Engineer: The site on 3-hydroxyacyl-[acyl-carrier-protein] dehydratase from Anaerospora hongkongensis mixes oily side chains with charges and exposed backbone. How does a 65-residue minibinder cover the former without stranding the latter?

The target is: MRSREMELLLPQRDPFLFVDELISADSREITGVMTYDTAFPFYQEYVPGKKTVPPTLLIEALVQCGGAGVNKLGITGRELWGLAALEKVRFFAAVSPGSSIKMVVQNHKLSSRLIKQSGESFCNGRRILRATWFCLKLNAALR

The starting binder is: DEQREEAEELIEETLERVRSARNMEELIVAMSILAQLYRYASPEQRRELAQFFLAWQNIRFEEED

Predicted starting complex, target first:
């Protein structure tokens, strides 16, 4: 089940908080885990009976993992950051519900103005996807 | 509070970005913003967001290196 820490690190809430636990975070690498099964809030509420984990959900989870790690490191402060661009998205395999998914995120740039990350997701040692993305501070109107 | 109206405007603007997205990258960028704003979203807007997470099912799987 989800670590209480995730709600301290991310603004998302169920059913749109996809990361169960942040395993480690340092200035170079962030790791986390998720499980998408019948107990997962998004599954129960919207997607009973789907045969595979939605690819869009897998990418958002990876981005959430990266964001949670950066917040844990103190880089984002009290400001709201958002995904600004996504590139180099590649999918390698589908994931069935019930599987544990490991997420590994690399930090390429961590500054007060721009965050650049890339990451990969794994299931049973098999690479599922990779992506590169950028985050910027959201509009001042939302502070 | 007074920030709610500004968030609600951003939600509607961003929903239009989701509806007009031409590829998965554009879709995910907009959806990620909405997921952060969900507490200001109506139940109907939350259901719409969930439907977009489900919508992009036609992906091509690549071979690893």
């Amino acid at each position: 089940m989800r670590s209480r820490e995730m709600e301290l690190l991310l603004p998302q809430r169920d059913p749109f908080l996809f990361v169960d636990e942040l395993i480690s975070a340092d200035s170079r690498e962030i790791t986390g885990v998720m499980t998408y099964d019948t107990a997962f809030p998004f599954y129960q509420e919207y997607v009973p009976g789907k045969k595979t984990v939605p690819p869009t959900l897998l990418i958002e989870a990876l981005v959430q993992c990266g964001g949670a790690g950066v917040n844990k490191l103190g880089i984002t402060g009290r400001e709201l950051w958002g995904l600004a661009a996504l590139e180099k998205v590649r999918f390698f395999a589908a994931v069935s519900p019930g599987s544990s998914i490991k997420m590994v995120v690399q930090n390429h740039k961590l500054s007060s103005r721009l965050i650049k990350q890339s990451g990969e997701s794994f299931c049973n040692g098999r690479r599922i996807l990779r992506a590169t993305w950028f985050c910027l501070k959201l509009n001042a109107a939302l502070r | 509070d007074e920030q709610r109206e500004e968030a609600e405007e951003l939600i509607e603007e961003t929903l239009e970005r989701v509806r007009s997205a031409r590829n998965m990258e554009e879709l995910i960028v907009a959806m990620s913003i909405l997921a952060q704003l969900y507490r200001y979203a109506s139940p109907e807007q939350r259901r719409e967001l969930a439907q977009f997470f489900l919508a992009w099912q036609n992906i091509r799987f690549e071979e690893e290196d």

Analyst: Each variant is compared with the incumbent, the best design so far. Swaps are in the binder, and the residues they touch are the target's. All structures and outcomes are model predictions, so experiments might disagree.

Engineer: Take glutamate 25 to aspartate, valine 29 to methionine, arginine 46 to isoleucine and glutamate 64 to threonine. Glu25 touches Leu86 and Val89, Val29 covers Leu83 through Ala85, Arg46 grazes Phe16, and Glu64 pairs with Arg127.

Analyst: The variant ranks far lower. Met29 adds Leu86 and Ile46 meets Phe16, but Asp25 and Thr64 hardly reach their partners. Lost packing may contribute, though no swap is isolated.

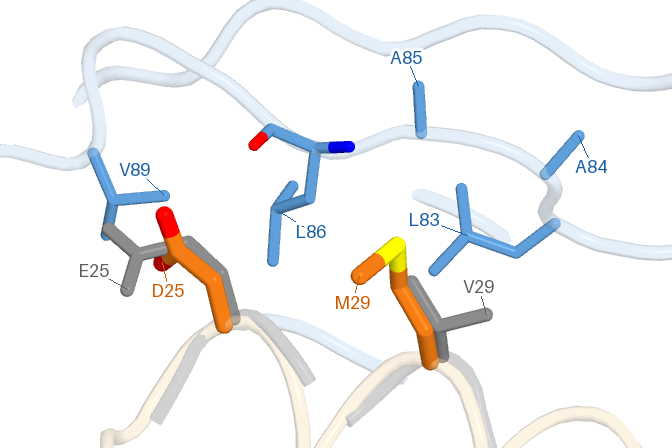
Valine 29 to methionine and glutamate 25 to aspartate near Leu83 and Val89, with old side chains gray, new ones orange and target residues blue. Each close-up shows one of several predicted models, with close polar atoms joined by dashes; the text follows the consensus of the predictions, so the two can differ.

Engineer: What about tryptophan 56 to proline, in the loop after helix 3? The tryptophan skims Pro55 and Thr56.

Analyst: Predicted affinity increases, making this the incumbent. Proline has no lasting contact, but the neighboring binder residue Gln57 now meets Thr56. Its ring restricts the backbone, which may position the loop.

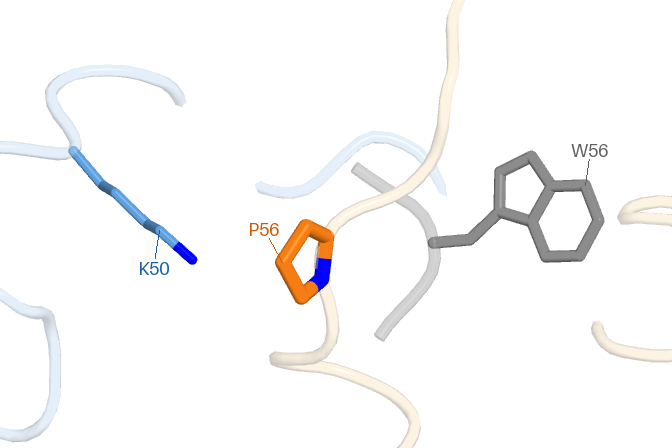
Tryptophan 56 to proline near target Lys50, with the old binder overlaid on the new pose.

Engineer: And glutamine 3 to valine, in helix 1? Gln3 now hydrogen-bonds to Ala141's backbone.

Analyst: The ranking holds level, so glutamine stays. Valine rests against Ala141 and Leu142, perhaps offsetting the lost bond.

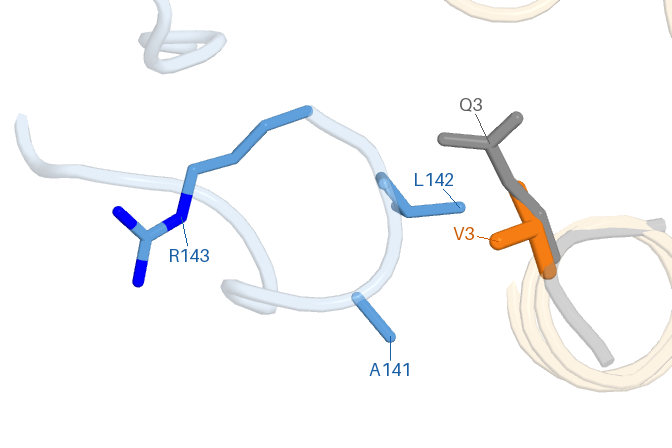
Glutamine 3 to valine beside target Ala141 and Leu142.

Engineer: In helix 2, Met24 lies against Thr56 and Phe91. Try methionine 24 to phenylalanine.

Analyst: Predicted affinity is essentially unchanged, and methionine remains. The ring also reaches Pro55, Ile59 and Val89, but contacts slip elsewhere, possibly cancelling the gain.

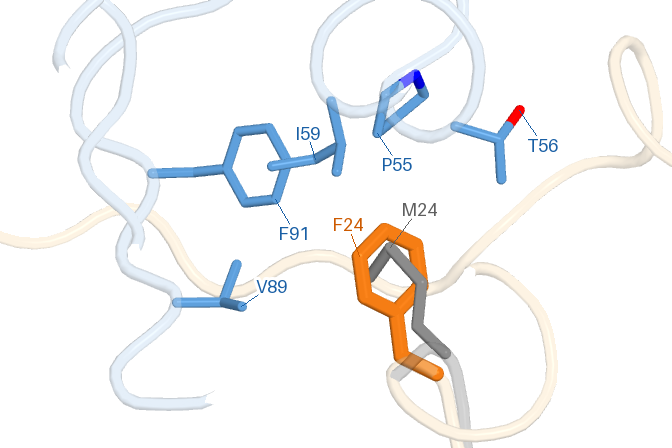
Methionine 24 to phenylalanine among target Thr56, Ile59 and Phe91.

Engineer: Consider glutamate 6 to glutamine, glutamate 25 to phenylalanine, glutamine 36 to threonine and phenylalanine 52 to histidine. Glu6 touches Ala141, Glu25 touches Leu86 and Val89, Gln36 bonds to Trp81's backbone, and Phe52 brushes Thr56.

Analyst: The calculation favors this set, and all four carry forward. Thr36 hydrogen-bonds to Gln12 and meets Leu80, Phe25 covers Val89, and Gln6 and His52 make only glancing contact. Binder Tyr38 gains a bond to Asp14's backbone. That polar fit may help, but the credit cannot be divided.

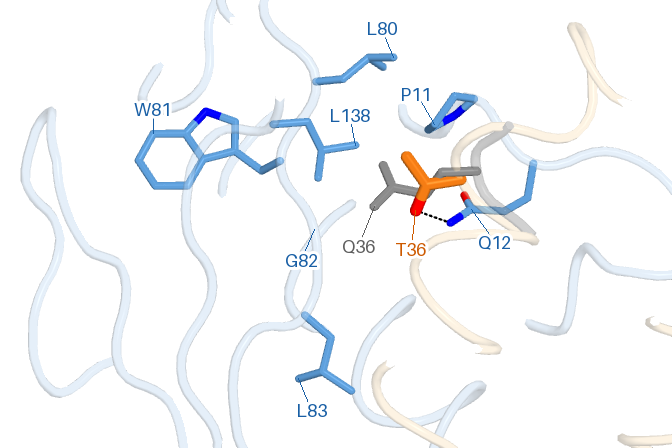
Glutamine 36 to threonine near target Gln12, Leu80 and Trp81.

Engineer: In the binder's tail, Glu62 salt-bridges Arg90 and bonds backbone to backbone with Phe91. What does glutamate 62 to glycine do?

Analyst: It ranks lower. The backbone bond survives, but the salt bridge and side-chain packing vanish. Glycine probably loosens the tail too.

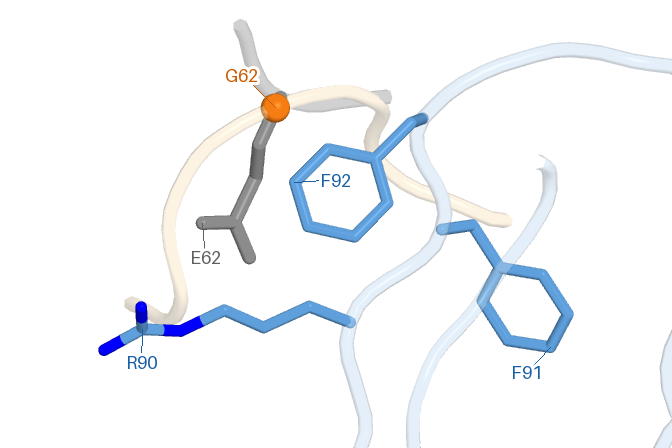
Glutamate 62 to glycine beside target Arg90, Phe91 and Phe92.

Engineer: Now isoleucine 28 to methionine, tyrosine 40 to serine, arginine 60 to leucine and glutamate 64 to alanine. Ile28 contacts Thr56, Ile59 and Leu86, Tyr40 grazes Arg143, Arg60 grazes Phe91, and Glu64 pairs with Arg127.

Analyst: Predicted affinity decreases. Met28 extends to Glu60, Ser40 has no stable partner, Leu60 still skims Phe91, and Ala64 keeps only Phe92. The cause is unresolved.

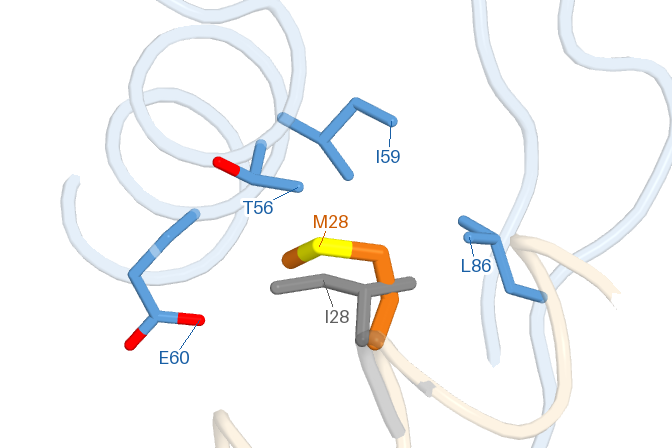
Isoleucine 28 to methionine among target Thr56, Ile59, Glu60 and Leu86.

Engineer: How about glutamine 6 to arginine? Gln6 only brushes Asn139 and Ala141.

Analyst: The two rank about equally, so nothing changes. Arginine reaches Leu142, apparently a peripheral contact.

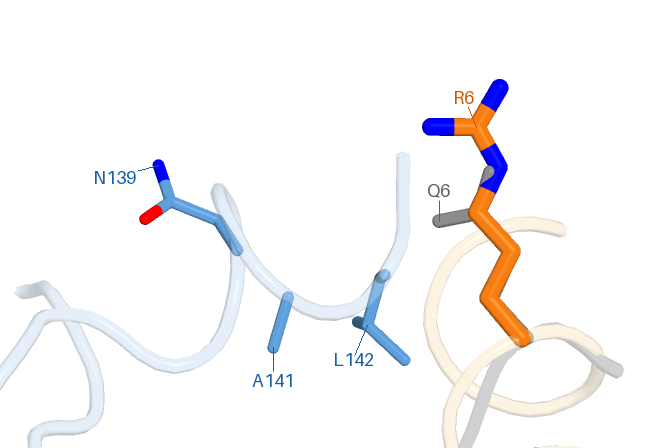
Glutamine 6 to arginine near target Asn139, Ala141 and Leu142.

Engineer: Suppose we make isoleucine 28 to alanine, shrinking the side chain against Thr56, Ile59 and Leu86.

Analyst: The calculation has no clear preference, and isoleucine stays. Alanine loses Leu86, but binder Val29 picks it up and binder Gln57 hydrogen-bonds to Thr56. Neighbors seem to compensate.

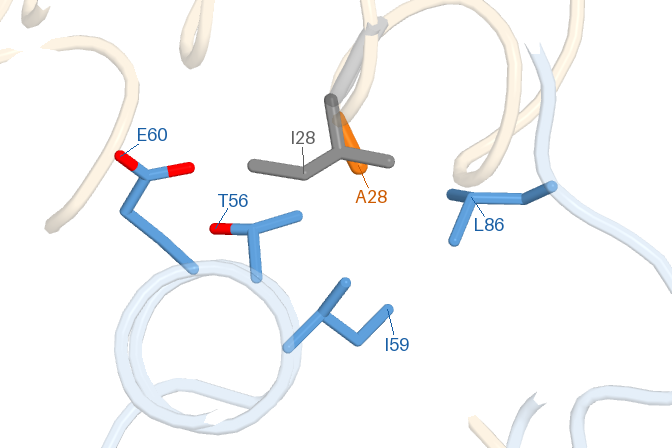
Isoleucine 28 to alanine near target Thr56, Ile59 and Leu86.

Engineer: Take alanine 35 to arginine, leucine 49 to tyrosine, phenylalanine 53 to isoleucine and glutamate 63 to glutamine. Ala35 skims Phe16 and Glu60, Leu49 touches Phe16, and Glu63 brushes Arg90. Phe53 nestles among Phe16, Phe18, Thr56, Leu57 and Glu60.

Analyst: This is strongly disfavored by the calculation, and the binder shifts. Arg35 pairs with Glu60, Tyr49 keeps Phe16 and Gln63 disengages, while Ile53 moves to Phe42 and Tyr46. Vacating the phenylalanine's pocket is a plausible cause, though not an isolated one.

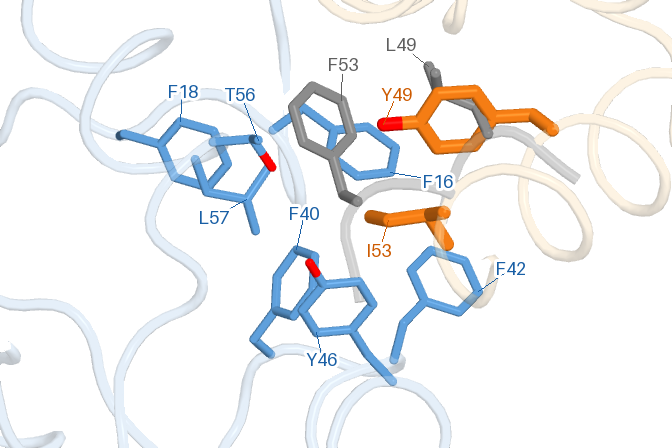
Phenylalanine 53 to isoleucine and leucine 49 to tyrosine around target Phe16, Phe18 and Phe42.

Engineer: What of methionine 24 to proline, at the contact with Thr56 and Phe91?

Analyst: It ranks lower. Proline holds neither partner, and the binder's Asp65 loses its salt bridge to Arg90. Since phenylalanine is tolerated, nonpolar reach probably matters here.

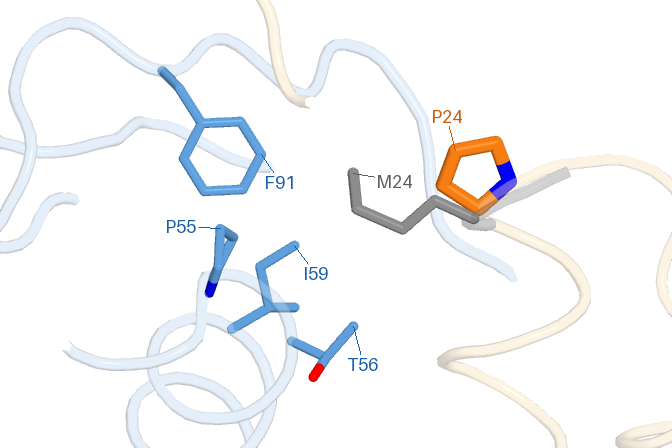
Methionine 24 to proline near target Thr56 and Phe91.

Engineer: Thr36 bonds to Gln12 and touches Leu80. Try threonine 36 to tyrosine.

Analyst: Predicted affinity decreases sharply. Tyrosine contacts Pro11, Leu80 and Leu138, but the Gln12 bond goes, as does binder Tyr38's bond to Asp14. The ring likely disrupts this polar arrangement.

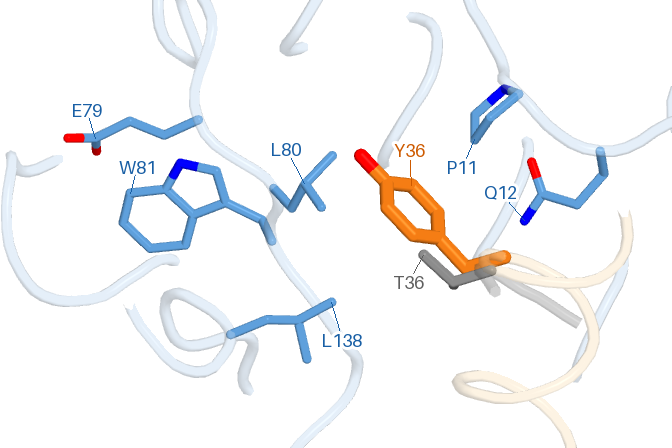
Threonine 36 to tyrosine among target Pro11, Gln12, Leu80 and Leu138.

Engineer: Next come methionine 24 to arginine, serine 32 to threonine, leucine 49 to lysine and glutamate 64 to tyrosine. Met24 touches Thr56 and Phe91, Ser32 hydrogen-bonds to Glu60, Leu49 covers Phe16, and Glu64 pairs with Arg127.

Analyst: The variant ranks much lower, in an altered pose. Arg24 and Lys49 find no lasting partners, Thr32 touches Glu60 without bonding, and Tyr64 moves to Phe91. Charges facing aromatic patches may be part of the cost.

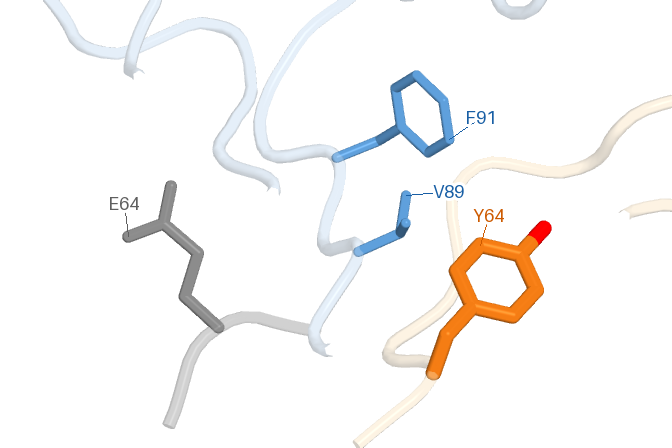
Glutamate 64 to tyrosine near target Val89 and Phe91, with the old binder overlaid on the new pose.

Engineer: Consider alanine 35 to glutamine, phenylalanine 53 to tyrosine, leucine 54 to glutamine and glutamate 62 to arginine. Ala35 skims Phe16 and Glu60, Phe53 occupies its pocket, Leu54 contacts Phe42, Glu45 and Tyr46, and Glu62 pairs with Arg90.

Analyst: The calculation strongly disfavors them, and the binder moves. Gln35 packs against Phe16 and Glu60. Tyr53 loses Phe18 and, like Gln54, bonds to Gln44's backbone. Arg62 gives up Arg90, as like charges might. The new bonds apparently cannot repay these losses.

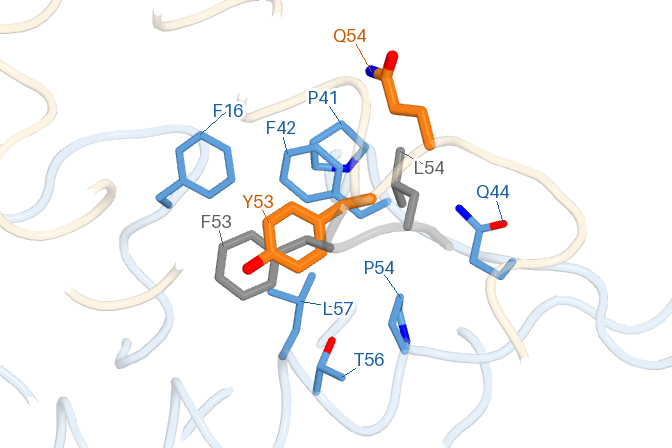
Phenylalanine 53 to tyrosine and leucine 54 to glutamine near target Phe16, Phe42 and Gln44.

Engineer: And glutamine 6 to tyrosine, methionine 24 to leucine, leucine 54 to asparagine and isoleucine 59 to glycine? Gln6 brushes Asn139, Met24 touches Thr56 and Phe91, Leu54 lies against Phe42, Glu45 and Tyr46, and Ile59 covers Pro55 and Phe91.

Analyst: Predicted affinity decreases steeply. Tyr6 gains Leu142 and Asn54 bonds to Gln44's backbone, but Asn54 loses Tyr46, Leu24 loses Phe91, and Gly59 disengages. The combined loss of nonpolar cover is a likely reason.

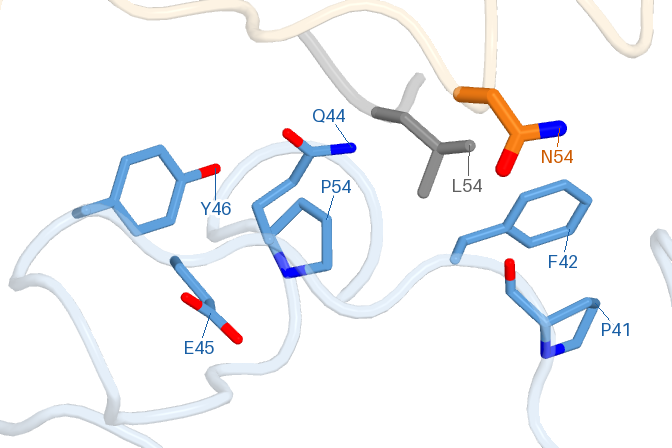
Leucine 54 to asparagine near target Phe42, Gln44 and Tyr46.

Engineer: What about glutamate 64 to glutamine alone? Glu64 rests on Phe92 and salt-bridges Arg127.

Analyst: The ranking hardly moves, and glutamate stays. Glutamine keeps Phe92 and bonds to Arg127's backbone, so the charge seems replaceable.

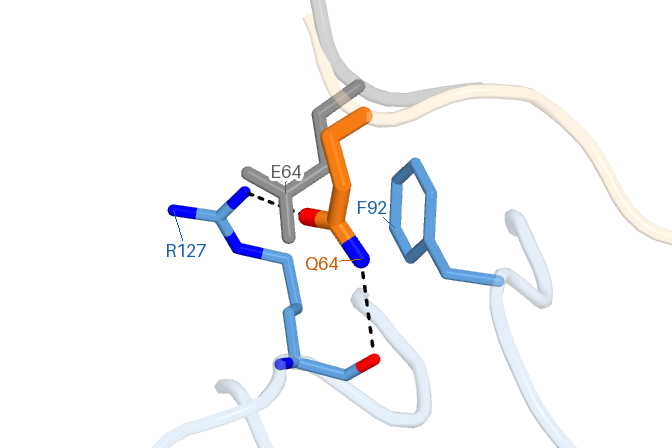
Glutamate 64 to glutamine beside target Phe92 and Arg127.

Engineer: And phenylalanine 25 to alanine, removing the ring against Val89?

Analyst: Predicted affinity stays about the same, leaving the incumbent in place. Alanine touches Leu86 instead, suggesting the ring contributes little.

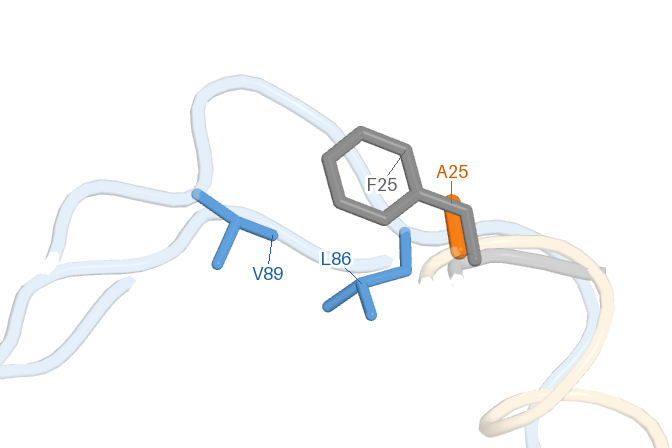
Phenylalanine 25 to alanine near target Leu86 and Val89.

Engineer: Which design comes out on top?

Analyst: The one with binder residues Gln6, Phe25, Thr36, His52 and Pro56. It ranks far higher than the start, with a confidently predicted interface.

Its sequence is: DEQREQAEELIEETLERVRSARNMFELIVAMSILATLYRYASPEQRRELAQHFLAPQNIRFEEED

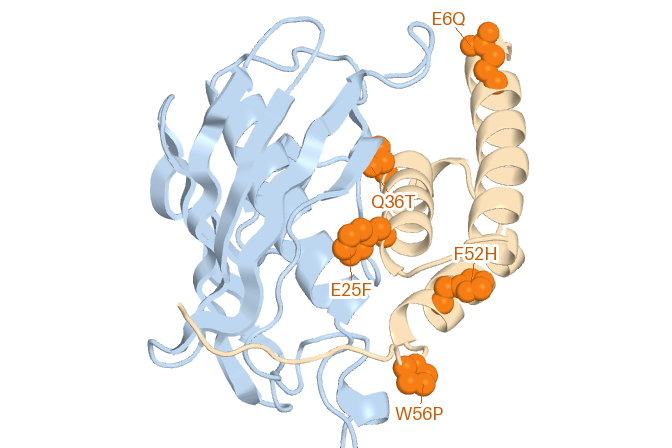
The final complex, with the target pale blue, the binder pale orange and changed side chains as orange spheres.

Engineer: So what does this target want?

Analyst: The predictions favor nonpolar cover for its aromatic patches: binder Phe53 against target Phe16 and Phe18, binder Leu49 and Leu54 nearby, and binder Met24, Ile59 and Phe61 around target Phe91. Of these, only position 24 is varied alone, and it accepts methionine or phenylalanine.

They also favor a compact hydrogen-bonding residue at binder position 36 facing target Gln12, proline at 56, and glutamate at 62 for target Arg90. Binder positions 3, 6, 25, 28 and 64 show some latitude.

They argue against tyrosine at 36, proline at 24 and glycine at 62 and, less certainly, against trading oily contacts for polar ones. Extra contact alone does not ensure higher predicted affinity.